The target was myoglobin, the oxygen-storing protein of muscle, from the emperor penguin (Aptenodytes forsteri). The site covered several helical segments and an adjoining loop, and the binder was a 66-residue minibinder.

Target sequence: GLNDQEWQQVLTMWGKVESDLAGHGHAVLMRLFKSHPETMDRFDKFRGLKTPDEMRGSEDMKKHGVTVLTLGQILKKKGHHEAELKPLSQTHATKHKVPVKYLEFISEAIMKVIAQKHASNFGADAQEAMKKALELFRNDMASKYKEFGFQG

Starting binder sequence: GLRAVLQRLAAALPEPSPLQIKYYFDATSDDPEERREAARYYRREAPRFSEEARRILEEFLRELEQ

Backbone model:
């Protein structure tokens, strides 16, 4: 798990993300689709988007960046996130069929977007703390997937 | 410009595969090696395009390689 200083670094950085939640979430989705375009098949409402410029201009993608914000509410629980995680994991396992590997891709995209937008404030200690927080989230999601019988 | 021609090319083609989406990103990249990879991909795929799409593709390749 994370210690108090690690959580403080995570939440301090997340405060910067919250200064423009839609912009960060949109950038995360853009990065995800650039690096792992196969993940788009889990986002039915984006099927009509063909080019990066269409994705860049998409209000639906900006709104869906809020899914990343659900993660932020989970991070604020500092690991005490059972109540928040359960409905999210049920939806991802049963409705959207999002494999654990795609959660890894999203985590990678989050790290890259933060590093790109906040390089001077995202040093080695903050990066390690954020990696640990995202890994905790993924591990707990994977455990919930098993409880629901989803191979993930 | 390049982005406008890409939009016309995309409109002339069917729903893109993940690989085609990747190369749309590569074609608009600031990294010249990524742009070259996109150019190689589209040259390789050109025989599969309609004559109309191939004309747009030739314009796209000229813009891409500038």
């Amino acid at each position: 798990g994370l210690n108090d200083q690690e959580w403080q670094q995570v939440l301090t950085m997340w405060g910067k993300v919250e200064s423009d939640l839609a912009g960060h979430g949109h950038a995360v989705l853009m990065r995800l689709f650039k690096s792992h375009p196969e993940t788009m098949d889990r986002f039915d409402k984006f099927r009509g988007l063909k080019t990066p410029d269409e994705m860049r201009g998409s209000e639906d993608m900006k709104k869906h960046g809020v899914t990343v914000l659900t993660l932020g509410q989970i991070l604020k629980k500092k690991g005490h996130h059972e109540a928040e995680l359960k409905p999210l994991s049920q939806t991802h396992a049963t409705k959207h069929k999002v494999p654990v590997k795609y959660l890894e891709f999203i985590s990678e995209a989050i790290m890259k977007v933060i590093a790109q937008k906040h390089a001077s404030n995202f040093g080695a200690d903050a990066q390690e703390a954020m990696k640990k927080a995202l890994e905790l989230f993924r591990n707990d999601m994977a455990s919930k997937y098993k409880e629901f019988g989803f191979q993930g | 410009g390049l982005r406008a021609v890409l939009q016309r090319l995309a409109a002339a083609l069917p729903e893109p595969s993940p690989l085609q989406i990747k190369y749309y990103f590569d074609a608009t990249s600031d990294d010249p090696e990524e742009r070259r990879e996109a150019a190689r991909y589209y040259r390789r795929e050109a025989p599969r395009f309609s004559e109309e799409a191939r004309r747009i593709l030739e314009e796209f390749l000229r813009e891409l390689e500038q």

The target's helices contributed Met30, Phe33, Lys34, Pro37, Glu38, Met40 and Pro52 through Arg56 to the site, and the loop contributed Leu49, Lys50 and Thr51. All structures and outcomes here were computed, and none was tested by experiment. Each variant was compared with the working design, meaning the best binder so far, which at first was the starting sequence.

## Variant 1: A10G

Ala10, in the binder's first helix, rested against target Lys50 and made a backbone hydrogen bond to it. A10G was predicted to be unfavorable for binding. The variant had no reliable modelled placement on the target. Glycine removes the methyl group and favors a helix less than alanine does, and either loss could have mattered.

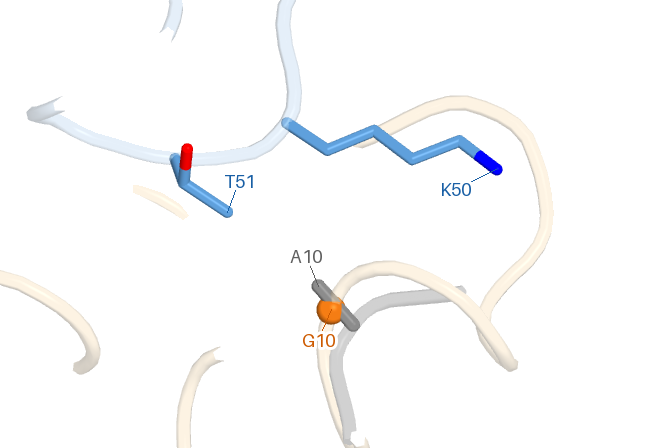
A10G near target Lys50 and Thr51, with the old side chain in gray, the new one in orange and target residues in blue. Each close-up shows one of several predicted models, with close polar atoms joined by dashes; the description keeps to bonds found in a majority of the models.

## Variant 2: R3E

Arg3, early in the first helix, lay against target Asp53 and formed a salt bridge with it, close to the like charge of target Arg56. The thing to know about R3E was that it weakened the predicted interaction. Its new contacts could not be assigned with confidence, but reversing the charge probably turned the attraction to Asp53 into repulsion.

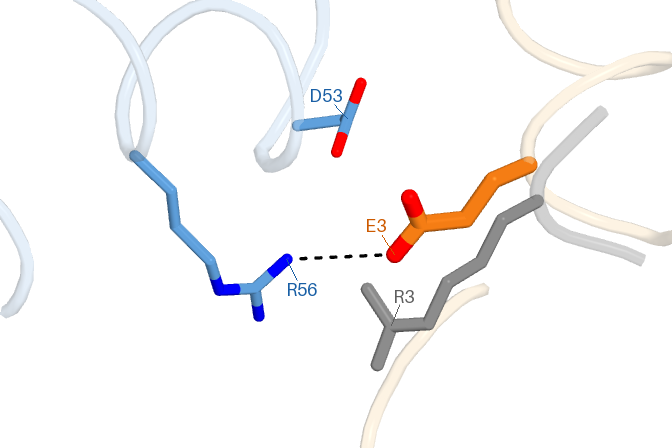
R3E with target Asp53 and Arg56.

## Variant 3: I21Y

Ile21, in the binder's second helix, made nonpolar contact with target Pro37 and Met40. The effect of I21Y, judged against the working design, was a reduction in predicted binding. No dependable complex emerged. Tyrosine's large ring and polar hydroxyl may have fitted poorly where a compact aliphatic group had sat.

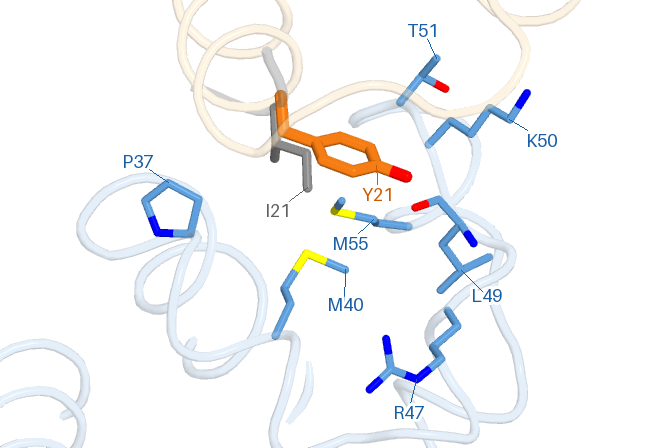
I21Y laid onto the earlier design's pose, with target residues including Pro37, Met40 and Met55.

## Variant 4: F25L

Phe25, also in the second helix, nestled among target Met30, Phe33, Lys34, Pro52 and Met55. The modelled grip of the F25L variant loosened, and its position on the target was uncertain. Leucine is hydrophobic too, but it probably could not fill this largely nonpolar pocket as the ring had.

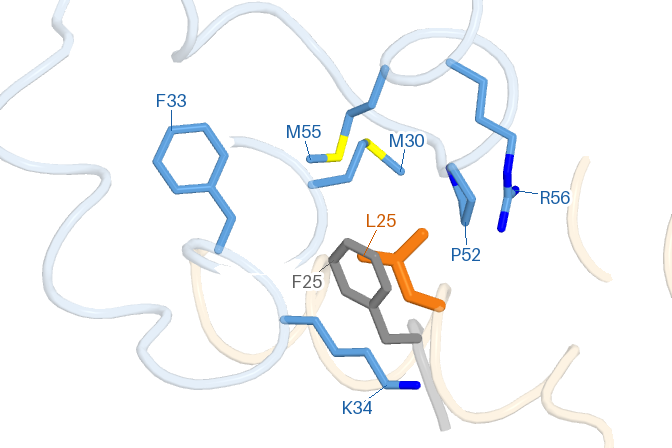
F25L among target Met30, Phe33, Lys34, Pro52, Met55 and Arg56.

## Variant 5: F25E

Here glutamate replaced the binder's Phe25 ring in the same pocket. The computed result of taking on F25E was a loss of binding, with no trustworthy bound structure. The mutation likely gave up the ring's packing and added the cost of burying a charge among nonpolar groups.

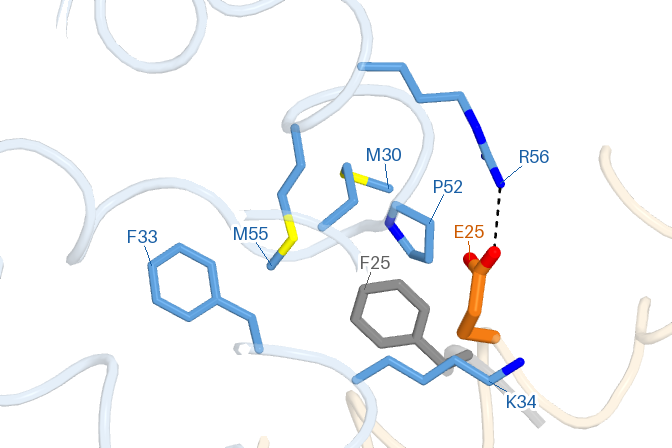
F25E among target Met30, Phe33, Lys34, Pro52, Met55 and Arg56.

## Variant 6: A10Q

This mutation put a longer, polar side chain where binder Ala10 met target Lys50. A10Q was computed to be unfavorable for binding, and the variant could not be placed reliably. Since glycine had also fared worse, the position seemed to suit a residue that was both small and comfortable in a helix.

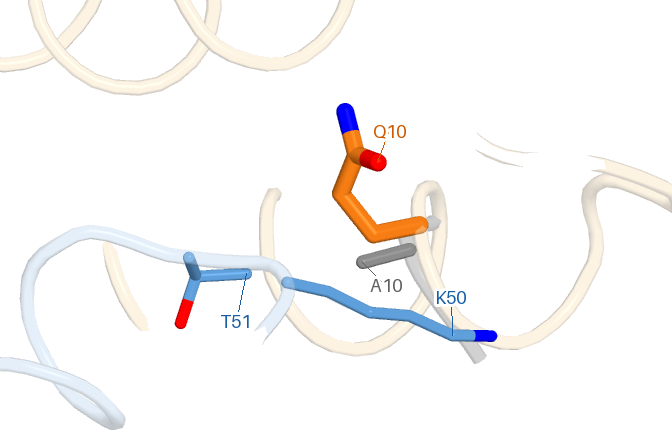
A10Q laid onto the earlier design's pose, beside target Lys50 and Thr51.

## Variant 7: Q7H

Gln7, in the first helix, hydrogen-bonded to target Thr51 and Glu54 and leaned on the latter. Q7H left the predicted interaction about as it was. The histidine lay against Thr51 and hydrogen-bonded to target Asp53, apparently trading one set of contacts for a comparable one. The working design kept Gln7.

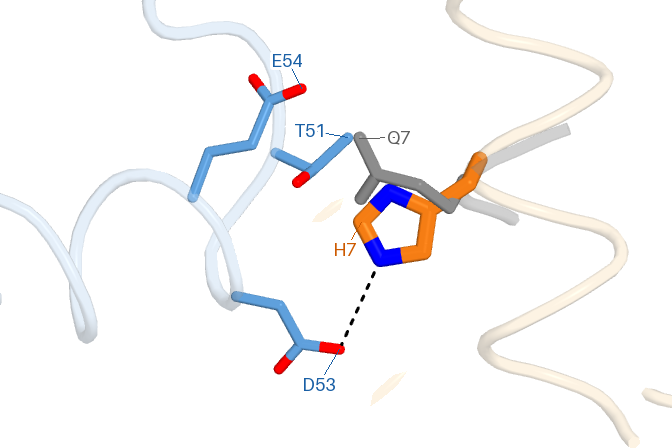
Q7H with target Thr51, Asp53 and Glu54.

## Variant 8: K22G

Lys22, in the second helix, only grazed target Pro37. The predicted effect of K22G was a reduction in binding, and the bound arrangement was left in doubt. So faint a contact hardly explained the loss. More plausibly, glycine destabilized the helix that carried the binder's Ile21 and Phe25.

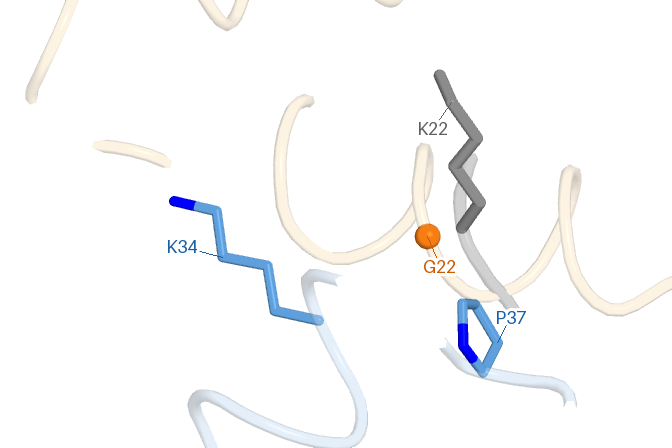
K22G near target Lys34 and Pro37.

## Variant 9: P14G

Pro14, in the loop between the binder's first two helices, brushed target Lys50. The modelled grip of the P14G variant tightened greatly, and it became the working design.

Gly14 still only brushed Lys50. Elsewhere, binder Arg3 lost its packing against target Asp53 while keeping the salt bridge, and binder Ala10 lost its backbone hydrogen bond to Lys50. The contacts therefore did not explain the gain. Proline restricts the backbone, so glycine may have let the loop relax and the helices seat better.

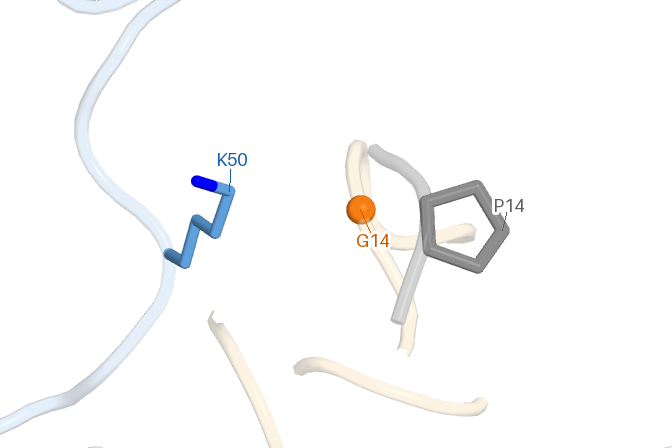
P14G beside target Lys50.

## Variant 10: L19A

Leu19, in the binder's second helix, made no consistent contact with the target. When the binder took on L19A, the result was an improvement in predicted binding, and the mutation joined P14G in the working design. Ala19 had no regular partner on the target either, so the benefit was presumably indirect, perhaps through the binder's own fold.

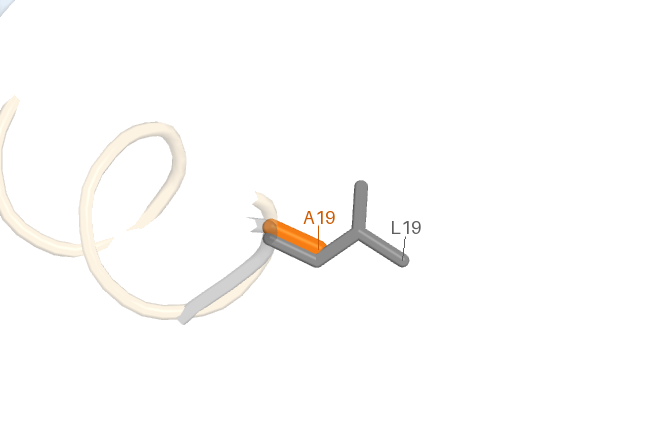
L19A, with no target residue close enough to be drawn.

## Variant 11: A10M

Ala10 still packed against target Lys50 in the working design. A10M was predicted to be strongly unfavorable for binding, and it yielded no credible complex. With both polar glutamine and nonpolar methionine faring worse than alanine, the likely problem was length at a point where helix and target came close.

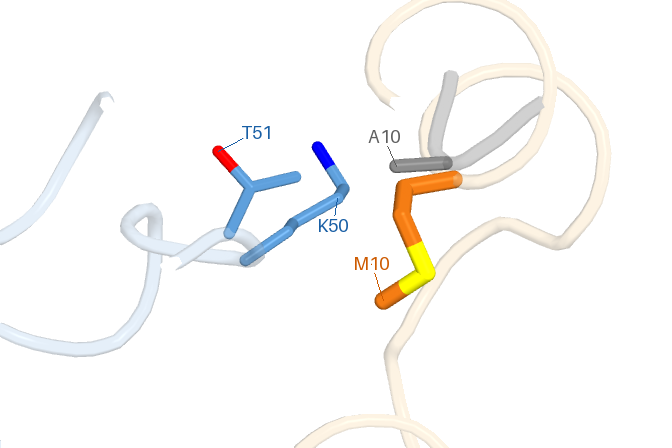
A10M laid onto the earlier design's pose, beside target Lys50 and Thr51.

## Variant 12: E51P

Glu51, in the binder's fourth helix, had no lasting contact with the target. E51P left the computed interaction essentially alone and was not kept. Pro51 likewise stayed off the interface. Proline often disturbs helices, but any disturbance here apparently mattered little to the binding face.

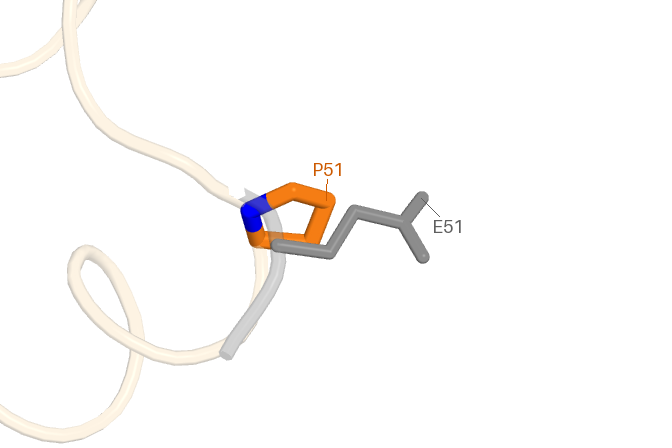
E51P, with no target residue within drawing range.

## Variant 13: E15D

Glu15, in the binder loop next to Gly14, lightly touched target Arg47 and Lys50. Judged against the working design, the predicted effect of E15D was neutral, and Glu15 stayed. Aspartate retained only a glancing contact with Lys50. The charge was conserved, and the shorter reach probably cost little at the edge of the interface.

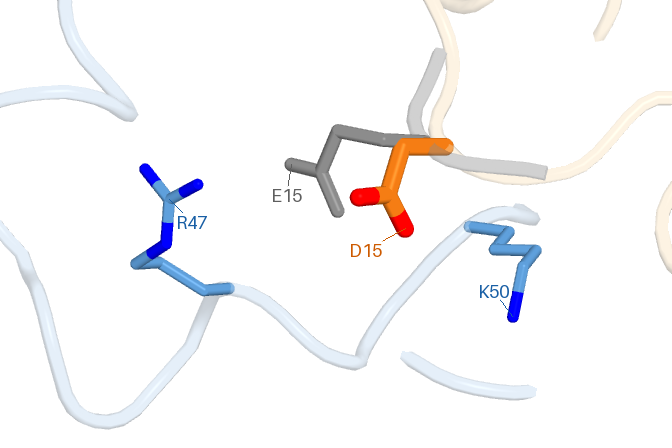
E15D near target Arg47 and Lys50.

## Variant 14: I21F

Phenylalanine replaced binder Ile21, which sat against target Pro37 and Met40. The modelled grip of the I21F variant loosened sharply, leaving no well-defined placement. Phenylalanine lacks tyrosine's hydroxyl, so the bulk or shape of the ring was the likelier cause of both losses.

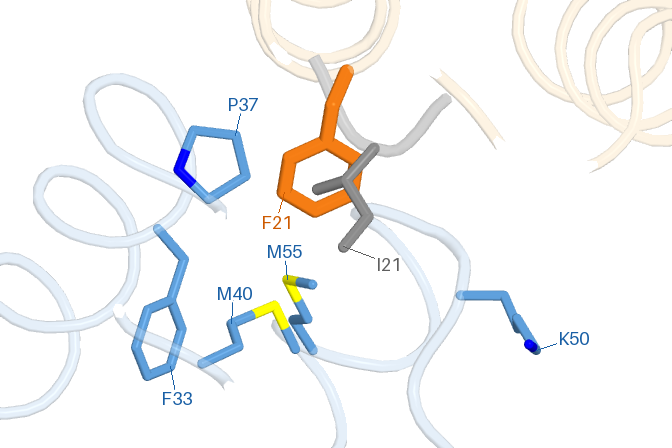
I21F with target Phe33, Pro37, Met40, Lys50 and Met55.

## Variant 15: Y42W

Tyr42, in the binder's third helix, did not steadily engage the target. Taking on Y42W brought an improvement in computed binding, and the mutation was carried forward.

Trp42 also lacked a persistent target contact. However, binder Leu6 now packed against target Thr51, while binder Tyr24 ceased to. The larger ring may have adjusted the packing between the binder's helices and so shifted the face they presented.

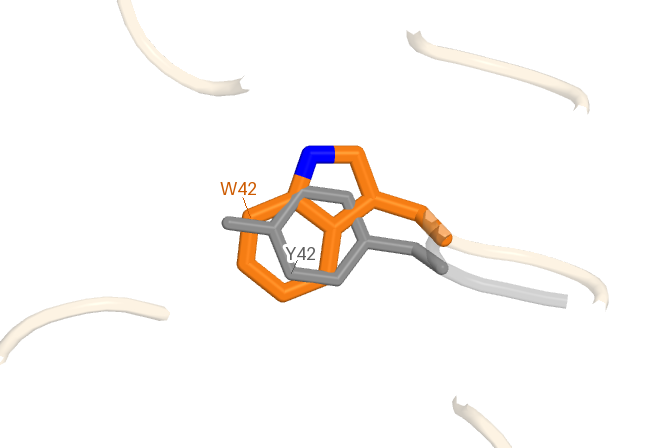
Y42W, with no target residue near enough to appear.

## Variant 16: P18A

Pro18, at the start of the second helix, rested on target Pro37 and Glu38. P18A was predicted to be neutral for binding and was not adopted. Alanine touched the same residues, suggesting that this contact did not depend on the proline ring.

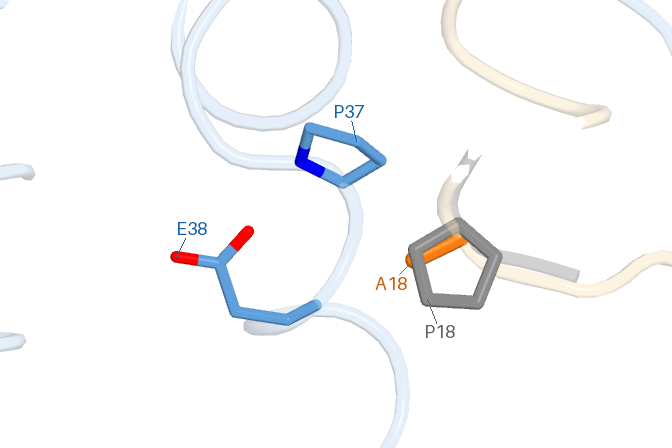
P18A against target Pro37 and Glu38.

## Variant 17: I21A

This mutation trimmed binder Ile21, the partner of target Pro37 and Met40, to a methyl side chain. I21A greatly weakened the predicted interaction and was not kept. Alanine scarcely reached Pro37 and lost Met40. Together with the aromatic variants, this suggested a space matched to isoleucine's size and shape.

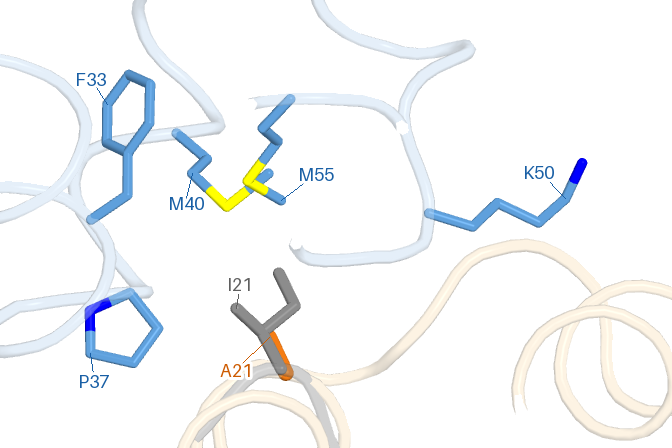
I21A with target Phe33, Pro37, Met40, Lys50 and Met55.

## The final design and the target's preferences

The best design was P14G+L19A+Y42W, which was predicted to bind far better than the start and had a confidently modelled interface.

Final binder sequence: GLRAVLQRLAAALGEPSPAQIKYYFDATSDDPEERREAARYWRREAPRFSEEARRILEEFLRELEQ

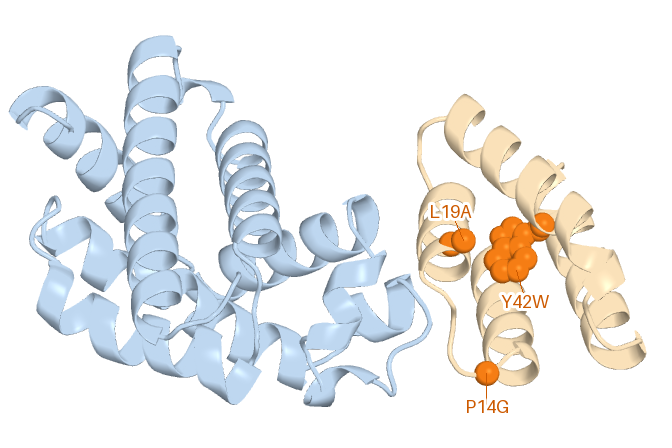
The whole final complex, with the target in pale blue, the binder in pale orange and the side chains that differ from the start as orange spheres.

All the gains came at positions with little or no target contact. There the predictions favored glycine in the binder's loop at 14, alanine at 19 and tryptophan at 42.

At the interface, they favored a hydrophobic center on the binder's second helix: an aromatic Phe25 in the pocket formed by target Met30, Phe33, Lys34, Pro52 and Met55, and a medium-sized, branched Ile21 against target Pro37 and Met40. On the first helix, they favored a small Ala10 beside target Lys50 and a positive Arg3 facing target Asp53. Binder position 7 accepted glutamine or histidine, and position 18 proline or alanine. Packing by binder Leu6, Pro16 and Tyr24 and a salt bridge from binder Glu34 to target Lys34 completed the interface, although these positions were not varied.

The binder changes to avoid, according to the predictions, were a negative charge at 3, long side chains at 10, glycine at helical positions 10 and 22, an aromatic ring or alanine at 21, and a smaller or charged replacement for the ring at 25.